# Shaping a nanobody against an aspartyl protease

Target, an Acidobacteriota aspartyl protease or one domain of it: MGLFKSKLAVWNPASPARVEELELLVDTGASYSWFLRQRIEALGIRPTGRMQFRTIDGRVLEREVAPVFVRSDGHVGGDTIVVAESGDAEVLGAHTVESLGLAADPVQKKLIPTVGMALTGMIKD

Starting nanobody: QVQLVESGGGLVQAGGSLKVSCAASGRTVSDLVTAWFRQAPGKEREFVSGIYRVGVTHYADSVKGRFTISRDNTKNTVSLQMDSLKPEDTAVYYCAAVRSSYDGYQVYNDFDYWGQGTQVTVSS

Backbone model:
Amino acid sequence: MGLFKSKLAVWNPASPARVEELELLVDTGASYSWFLRQRIEALGIRPTGRMQFRTIDGRVLEREVAPVFVRSDGHVGGDTIVVAESGDAEVLGAHTVESLGLAADPVQKKLIPTVGMALTGMIKD
Amino acid sequence: QVQLVESGGGLVQAGGSLKVSCAASGRTVSDLVTAWFRQAPGKEREFVSGIYRVGVTHYADSVKGRFTISRDNTKNTVSLQMDSLKPEDTAVYYCAAVRSSYDGYQVYNDFDYWGQGTQVTVSS
């Protein structure tokens, strides 16, 4: 049902020559993408902040966040992602998918381009 | 308009095993964040176990290593296998669900859908 993996190229904005290829579960019910710390460290990306999350057991956990650039099927985007620790899932979340100009298509099980709507451009048509 | 119906509760001796199941309708279980809670007489309802849409599981410390949560998309159910049961596990077990995991603070306080519960009794 609904869940699928998608390939994603990821790199450090400050050091773009090294690109890592990832395959992540797409879950646009999650706002943020979660990438394991070892991947973030391998790319030389430094965390830039922290966020708090409440898990379904009611506990609060804190995670670092980091900037990444991403590419999928020729679409390029950028996002702040959550640095996942051991035991966390890696997921491609809604913010990152939107940054690529894409949407999840659960029927085709892939990311597909979206059409944006300009607030001022529709009258010219 | 998700409906949740628990089943599988009963009486079991300490050290025994029992499986409770939660049948969902109105939505596929893999689109839901689902959890089991329990409430013993005179106590507050407490989290037991949960499973996110992507399959990550969580367990309360008191049940970790003894209980296993799982989903069956074919039957549209979420189940809790309870092994090495103790009298302290005696409670009404409730299935709960929420459609999305927008952020963590809504999940634990704002499960949208609840079942009516199933009684589990563990005798000495």

The starting model centres on target Ile56, which touches binder Val33, Phe47, Tyr52, His58 and Val107. Binder Tyr52 also hydrogen-bonds to its backbone, and binder Arg53 forms a salt bridge with target Asp27.

All structures and binding outcomes here are computed, not measured. Each mutant is built from and compared with the working design, the best so far. Swaps are always in the nanobody, whose binding loops are called CDRs, and numbering is sequential along each chain.

## Glycine 50 to proline, tyrosine 59 to phenylalanine

How do these CDR2 swaps fare?

Prediction: They are predicted to impair binding. Gly50 grazes target Ile56, while Tyr59 has no steady contact. The mutant has no reliable pose, though proline may strain the backbone.

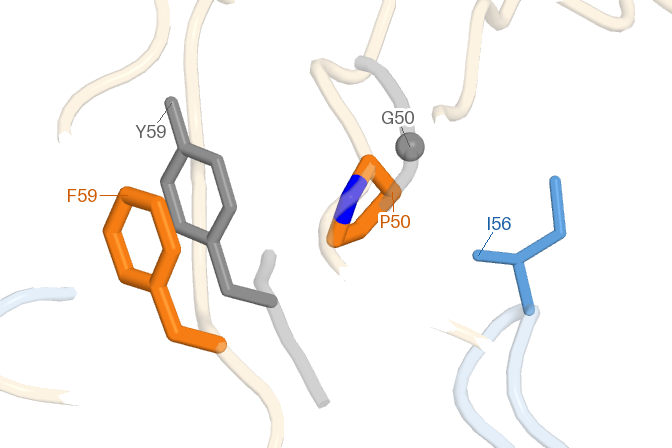
Positions 50 and 59 with target Ile56, old side chains in gray, new in orange and target in blue. Each close-up shows one of several predicted models, with close polar atoms joined by dashes; the discussion ignores those that don't recur across predictions.

## Valine 54 to asparagine, tyrosine 108 to leucine

What happens when CDR2 and CDR3 change together?

Prediction: Predicted binding is weaker, with no dependable pose. Val54 packs against target Asp27 and Val91, and polar asparagine may suit the latter poorly. Tyr108 only brushes target residues 54–56.

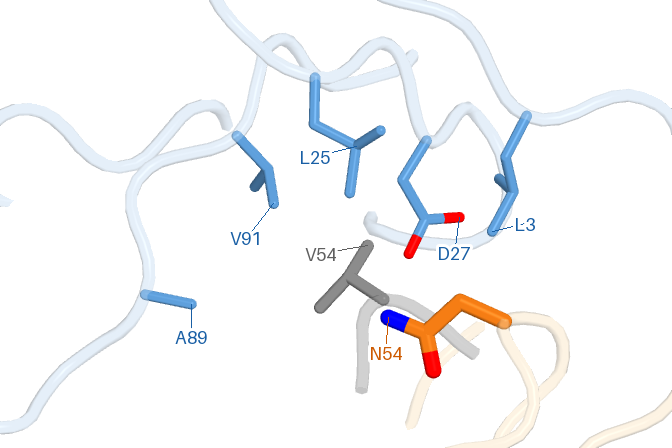
Valine 54 to asparagine, with target Leu25, Asp27 and Val91.

## Serine 101 to methionine

Does a longer CDR3 side chain matter?

Prediction: Predicted affinity is about unchanged, so the working design stays. Ser101 skims target Gly29 and Ala30, and methionine's contacts are uncertain.

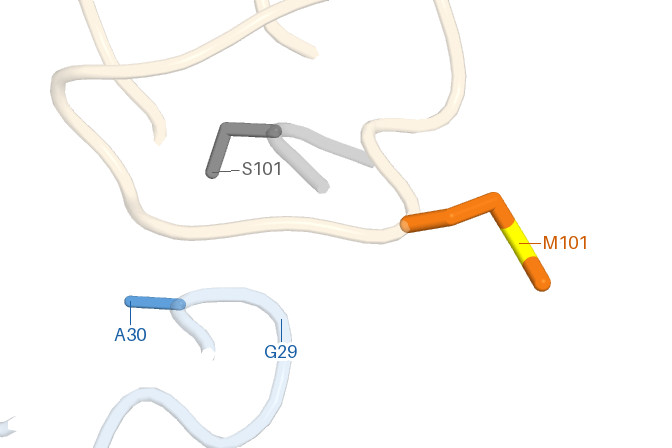
Serine 101 to methionine on the earlier pose, with target Gly29 and Ala30.

## Glycine 50 to phenylalanine, tyrosine 105 to glutamate, tyrosine 108 to leucine

What comes of rearranging the aromatics?

Prediction: A predicted loss follows. The original residues lightly touch target residues 54–56, and the mutant's uncertain placement leaves the cause open.

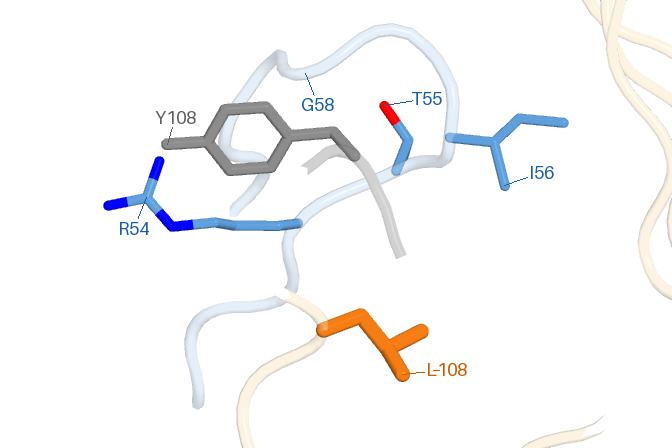
Tyrosine 108 to leucine on the earlier pose, with target Arg54, Thr55 and Ile56.

## Serine 101 to asparagine, tyrosine 108 to glycine

How does CDR3 take these swaps?

Prediction: They are predicted to be tolerated, but are not kept. Asn101 still brushes target Gly29, Gly108 brushes target Arg54, and binder Asp103 gains packing on target Ala30. The ring at 108 appears dispensable here.

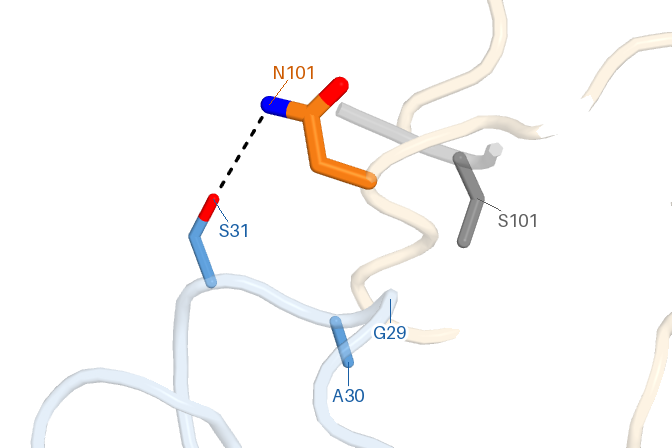
Serine 101 to asparagine, with target Gly29, Ala30 and Ser31.

## Isoleucine 51 to glycine, valine 56 to leucine, phenylalanine 111 to serine

What does resizing these hydrophobic residues do?

Prediction: Predicted affinity decreases, and the pose is unresolved. Val56 rests on target Ala89, while Ile51 and Phe111 hardly reach target Ile56. Shrinking those two may unsettle the nanobody itself.

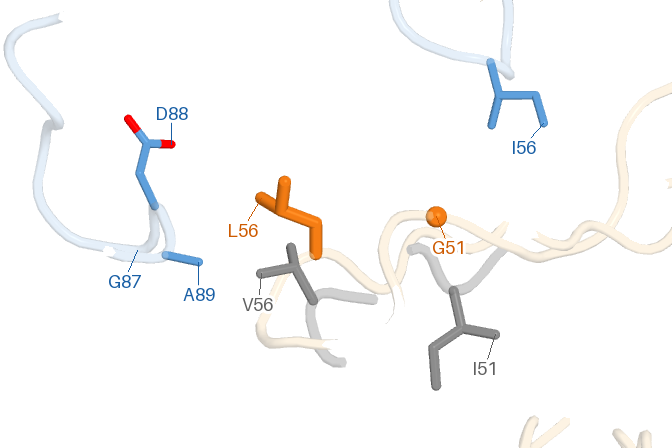
Positions 51 and 56, with target Ile56, Asp88 and Ala89.

## Serine 101 to histidine, tyrosine 102 to phenylalanine

What is the effect of these adjacent CDR3 swaps?

Prediction: Predicted binding holds level, and neither is kept. His101 makes no lasting contact, Phe102 grazes target Gly29 much as tyrosine does, and binder Asp31 leaves target Met1.

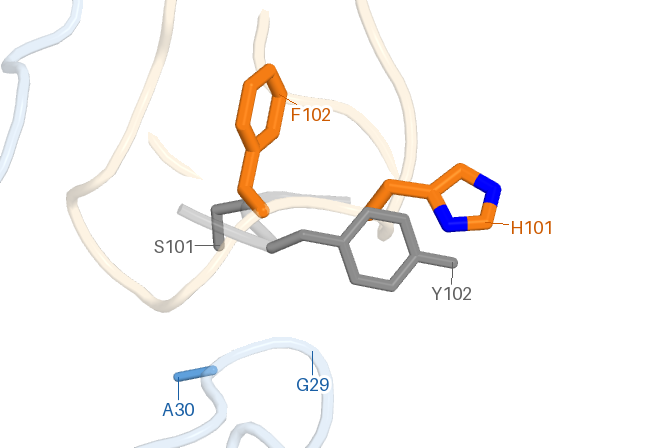
Positions 101 and 102, with target Gly29 and Ala30.

## Glycine 104 to arginine

How does a positive charge fare in CDR3?

Prediction: It is predicted to be tolerated, without displacing the working design. Glycine has no steady partner, whereas arginine packs on target Phe53. Binder Ser101 and Tyr102 gain contacts with target Asp27 and Trp34 respectively, but binder His58 loses target Thr55.

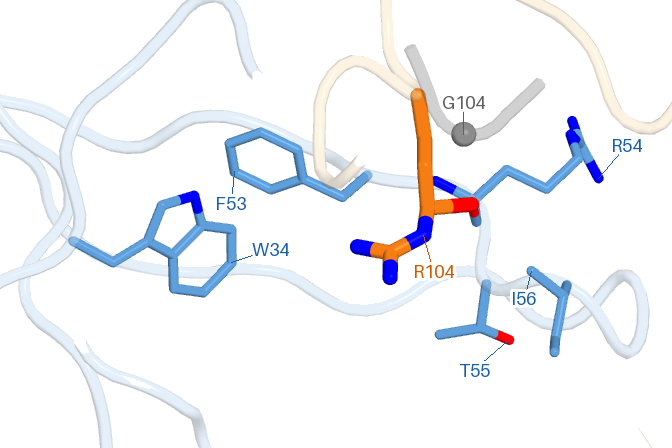
Glycine 104 to arginine, with target Trp34 and Phe53.

## Threonine 34 to glutamate, glycine 50 to serine, tyrosine 52 to lysine

What do polar swaps in CDR1 and CDR2 bring?

Prediction: They are predicted to be damaging, and no clear pose emerges. All three original residues touch target Ile56, Tyr52 most firmly. Charges plausibly suit this hydrophobic neighbour poorly.

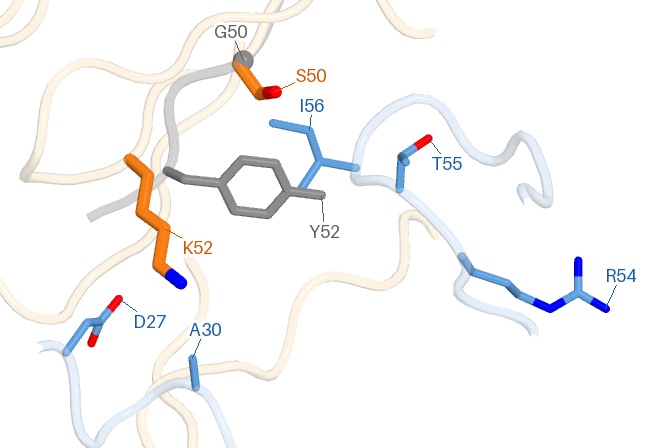
Positions 50 and 52 on the earlier pose, with target Thr55 and Ile56.

## Glycine 104 to phenylalanine

What about a ring at this CDR3 position?

Prediction: It is predicted to improve binding and joins the working design. Phe104 packs on target Trp34 and Ala89, and binder Tyr105 gains a hydrogen bond to target Asp88. A ring probably covers this nonpolar surface better than glycine or arginine.

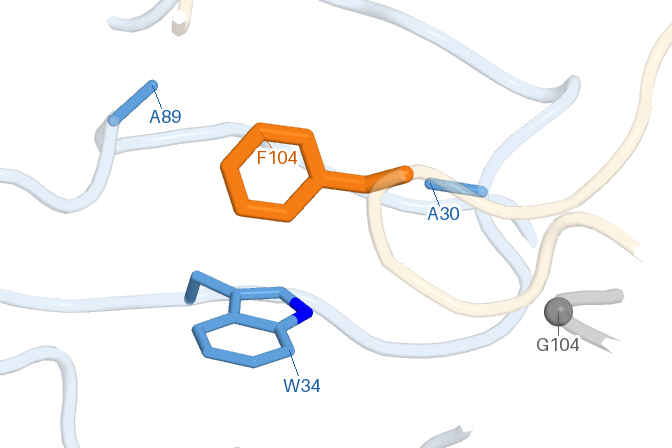
Glycine 104 to phenylalanine, the old binder overlaid on the new pose, with target Trp34 and Ala89.

## Tyrosine 105 to lysine

How does lysine do next door?

Prediction: Predicted binding is weaker, and the pose is doubtful. Besides bonding to target Asp88, Tyr105 packs on target Trp34, Phe53, Thr55 and Leu61. In this setting, lysine may not replace that broad contact.

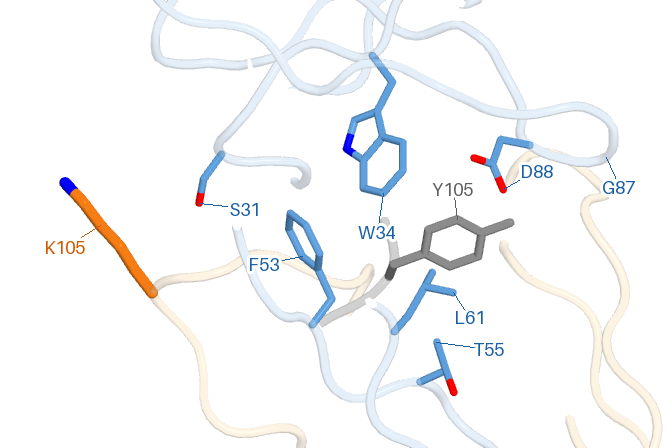
Tyrosine 105 to lysine on the earlier pose, with target Trp34, Phe53 and Asp88.

## Glycine 50 to arginine, asparagine 109 to alanine

What follows from enlarging one residue and trimming another?

Prediction: Predicted affinity decreases sharply, with no trustworthy pose. Asn109 has no steady contact to lose, so crowding by Arg50 near target Ile56 is a possible, unproven cause.

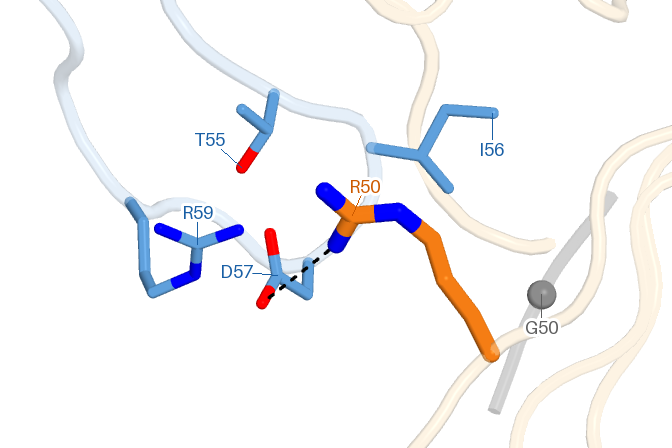
Glycine 50 to arginine, with target Ile56, Asp57 and Arg59.

## Glycine 50 to alanine, tyrosine 52 to threonine

How do small replacements fare in CDR2?

Prediction: The predicted loss is large, and placement is uncertain. Threonine probably cannot reproduce Tyr52's packing and hydrogen bond with target Ile56, though alanine may share the blame.

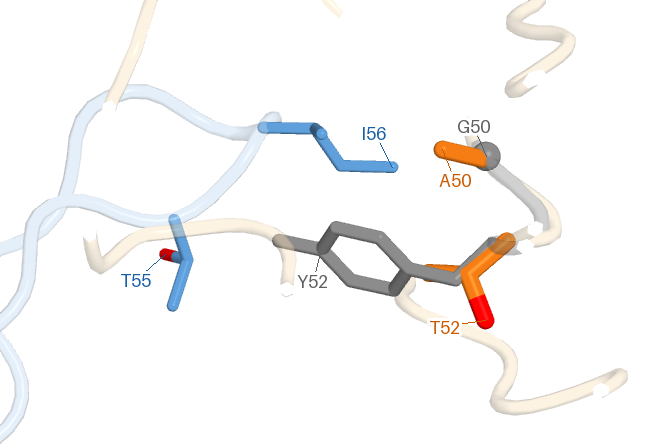
Positions 50 and 52 on the earlier pose, with target Thr55 and Ile56.

## Histidine 58 to valine, phenylalanine 104 to tryptophan, tyrosine 105 to lysine

How do these three act together?

Prediction: Predicted binding is much stronger, and all are carried forward. Val58 trades histidine's contact with target Thr55 for Ile56 and Asp57. Trp104 keeps target Trp34 and Ala89 and adds Asp88 and Val91. Lys105 forms a salt bridge with target Asp88, despite lying near positive Arg63. Since lysine alone is a predicted loss, its value probably depends on the accompanying swaps.

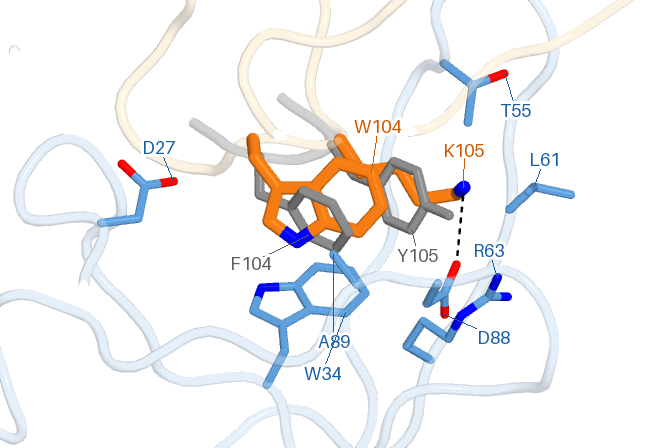
Positions 104 and 105, with target Trp34, Arg63, Asp88 and Ala89.

## Aspartate 103 to serine, glutamine 106 to tyrosine

What happens on either side of that pair?

Prediction: These swaps are predicted to impair binding. Ser103 packs on target Trp34 and Phe53 but lacks aspartate's hydrogen bonds to the backbone of target Ser31 and Tyr32. Tyr106 keeps glutamine's packing but drops its bond to target Arg54's backbone. Binder Val54 and Val56 also leave target Ala89.

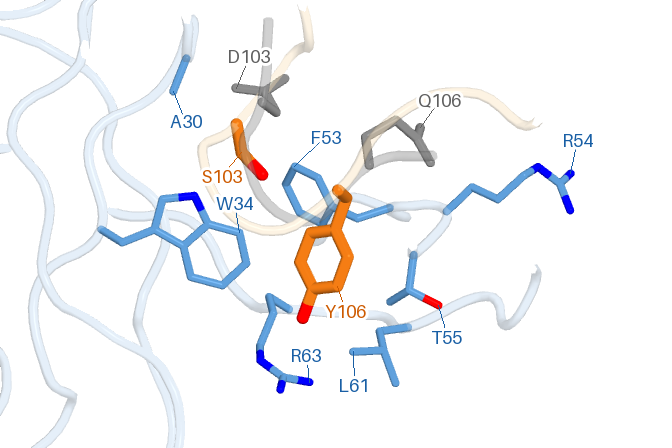
Positions 103 and 106, with target Trp34, Phe53 and Arg54.

## Aspartate 31 to asparagine, aspartate 103 to asparagine

What does removing two negative charges do?

Prediction: Predicted affinity increases greatly, and both are kept. In CDR1, position 31 merely shifts its light touch from target Met1 to Leu3. Asn103 gives up aspartate's bonds but packs on target Tyr32 and Trp34 and hydrogen-bonds to Trp34. Binder Ser101 and Tyr102 gain backbone pairing with target Ser31 and Tyr32. A neutral amide may fit better among these rings, though neither swap is tested alone.

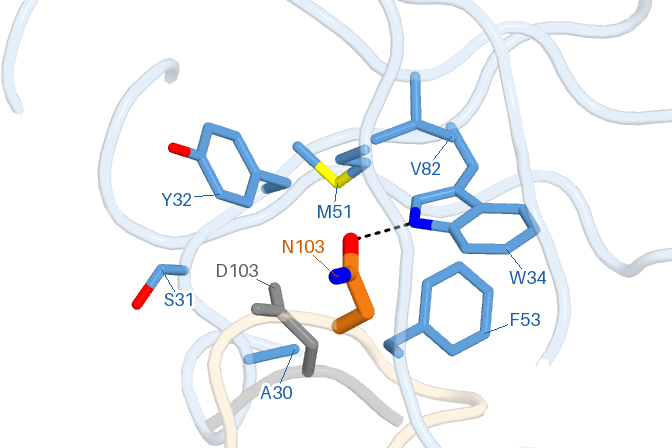
Aspartate 103 to asparagine, with target Ser31, Tyr32 and Trp34.

## What this target wants

The best design overall: QVQLVESGGGLVQAGGSLKVSCAASGRTVSNLVTAWFRQAPGKEREFVSGIYRVGVTVYADSVKGRFTISRDNTKNTVSLQMDSLKPEDTAVYYCAAVRSSYNWKQVYNDFDYWGQGTQVTVSS

It carries Asn31, Val58, Asn103, Trp104 and Lys105, with a confidently modelled interface and much stronger predicted binding than the start.

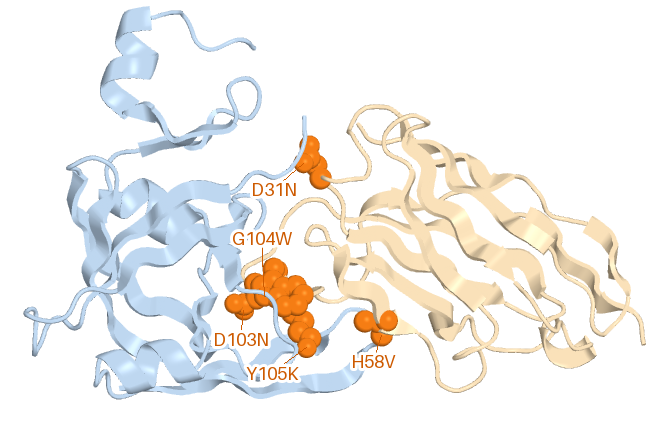
The final complex, target pale blue and binder pale orange, with changed side chains as orange spheres.

The predictions favor enclosing target Ile56 with binder Val33, Ala35, Phe47, Tyr52, Val58 and Val107, while binder Arg53 pairs with target Asp27. In CDR3, they favor backbone pairing at 101 and 102, a neutral amide at 103 and a large aromatic at 104 against target Trp34 and Ala89. Lys105 facing target Asp88 is favored only alongside Val58 and Trp104.

They disfavor replacing binder Gly50 or Tyr52, although those swaps always come with others. Side-chain changes at 101 bring no predicted gain.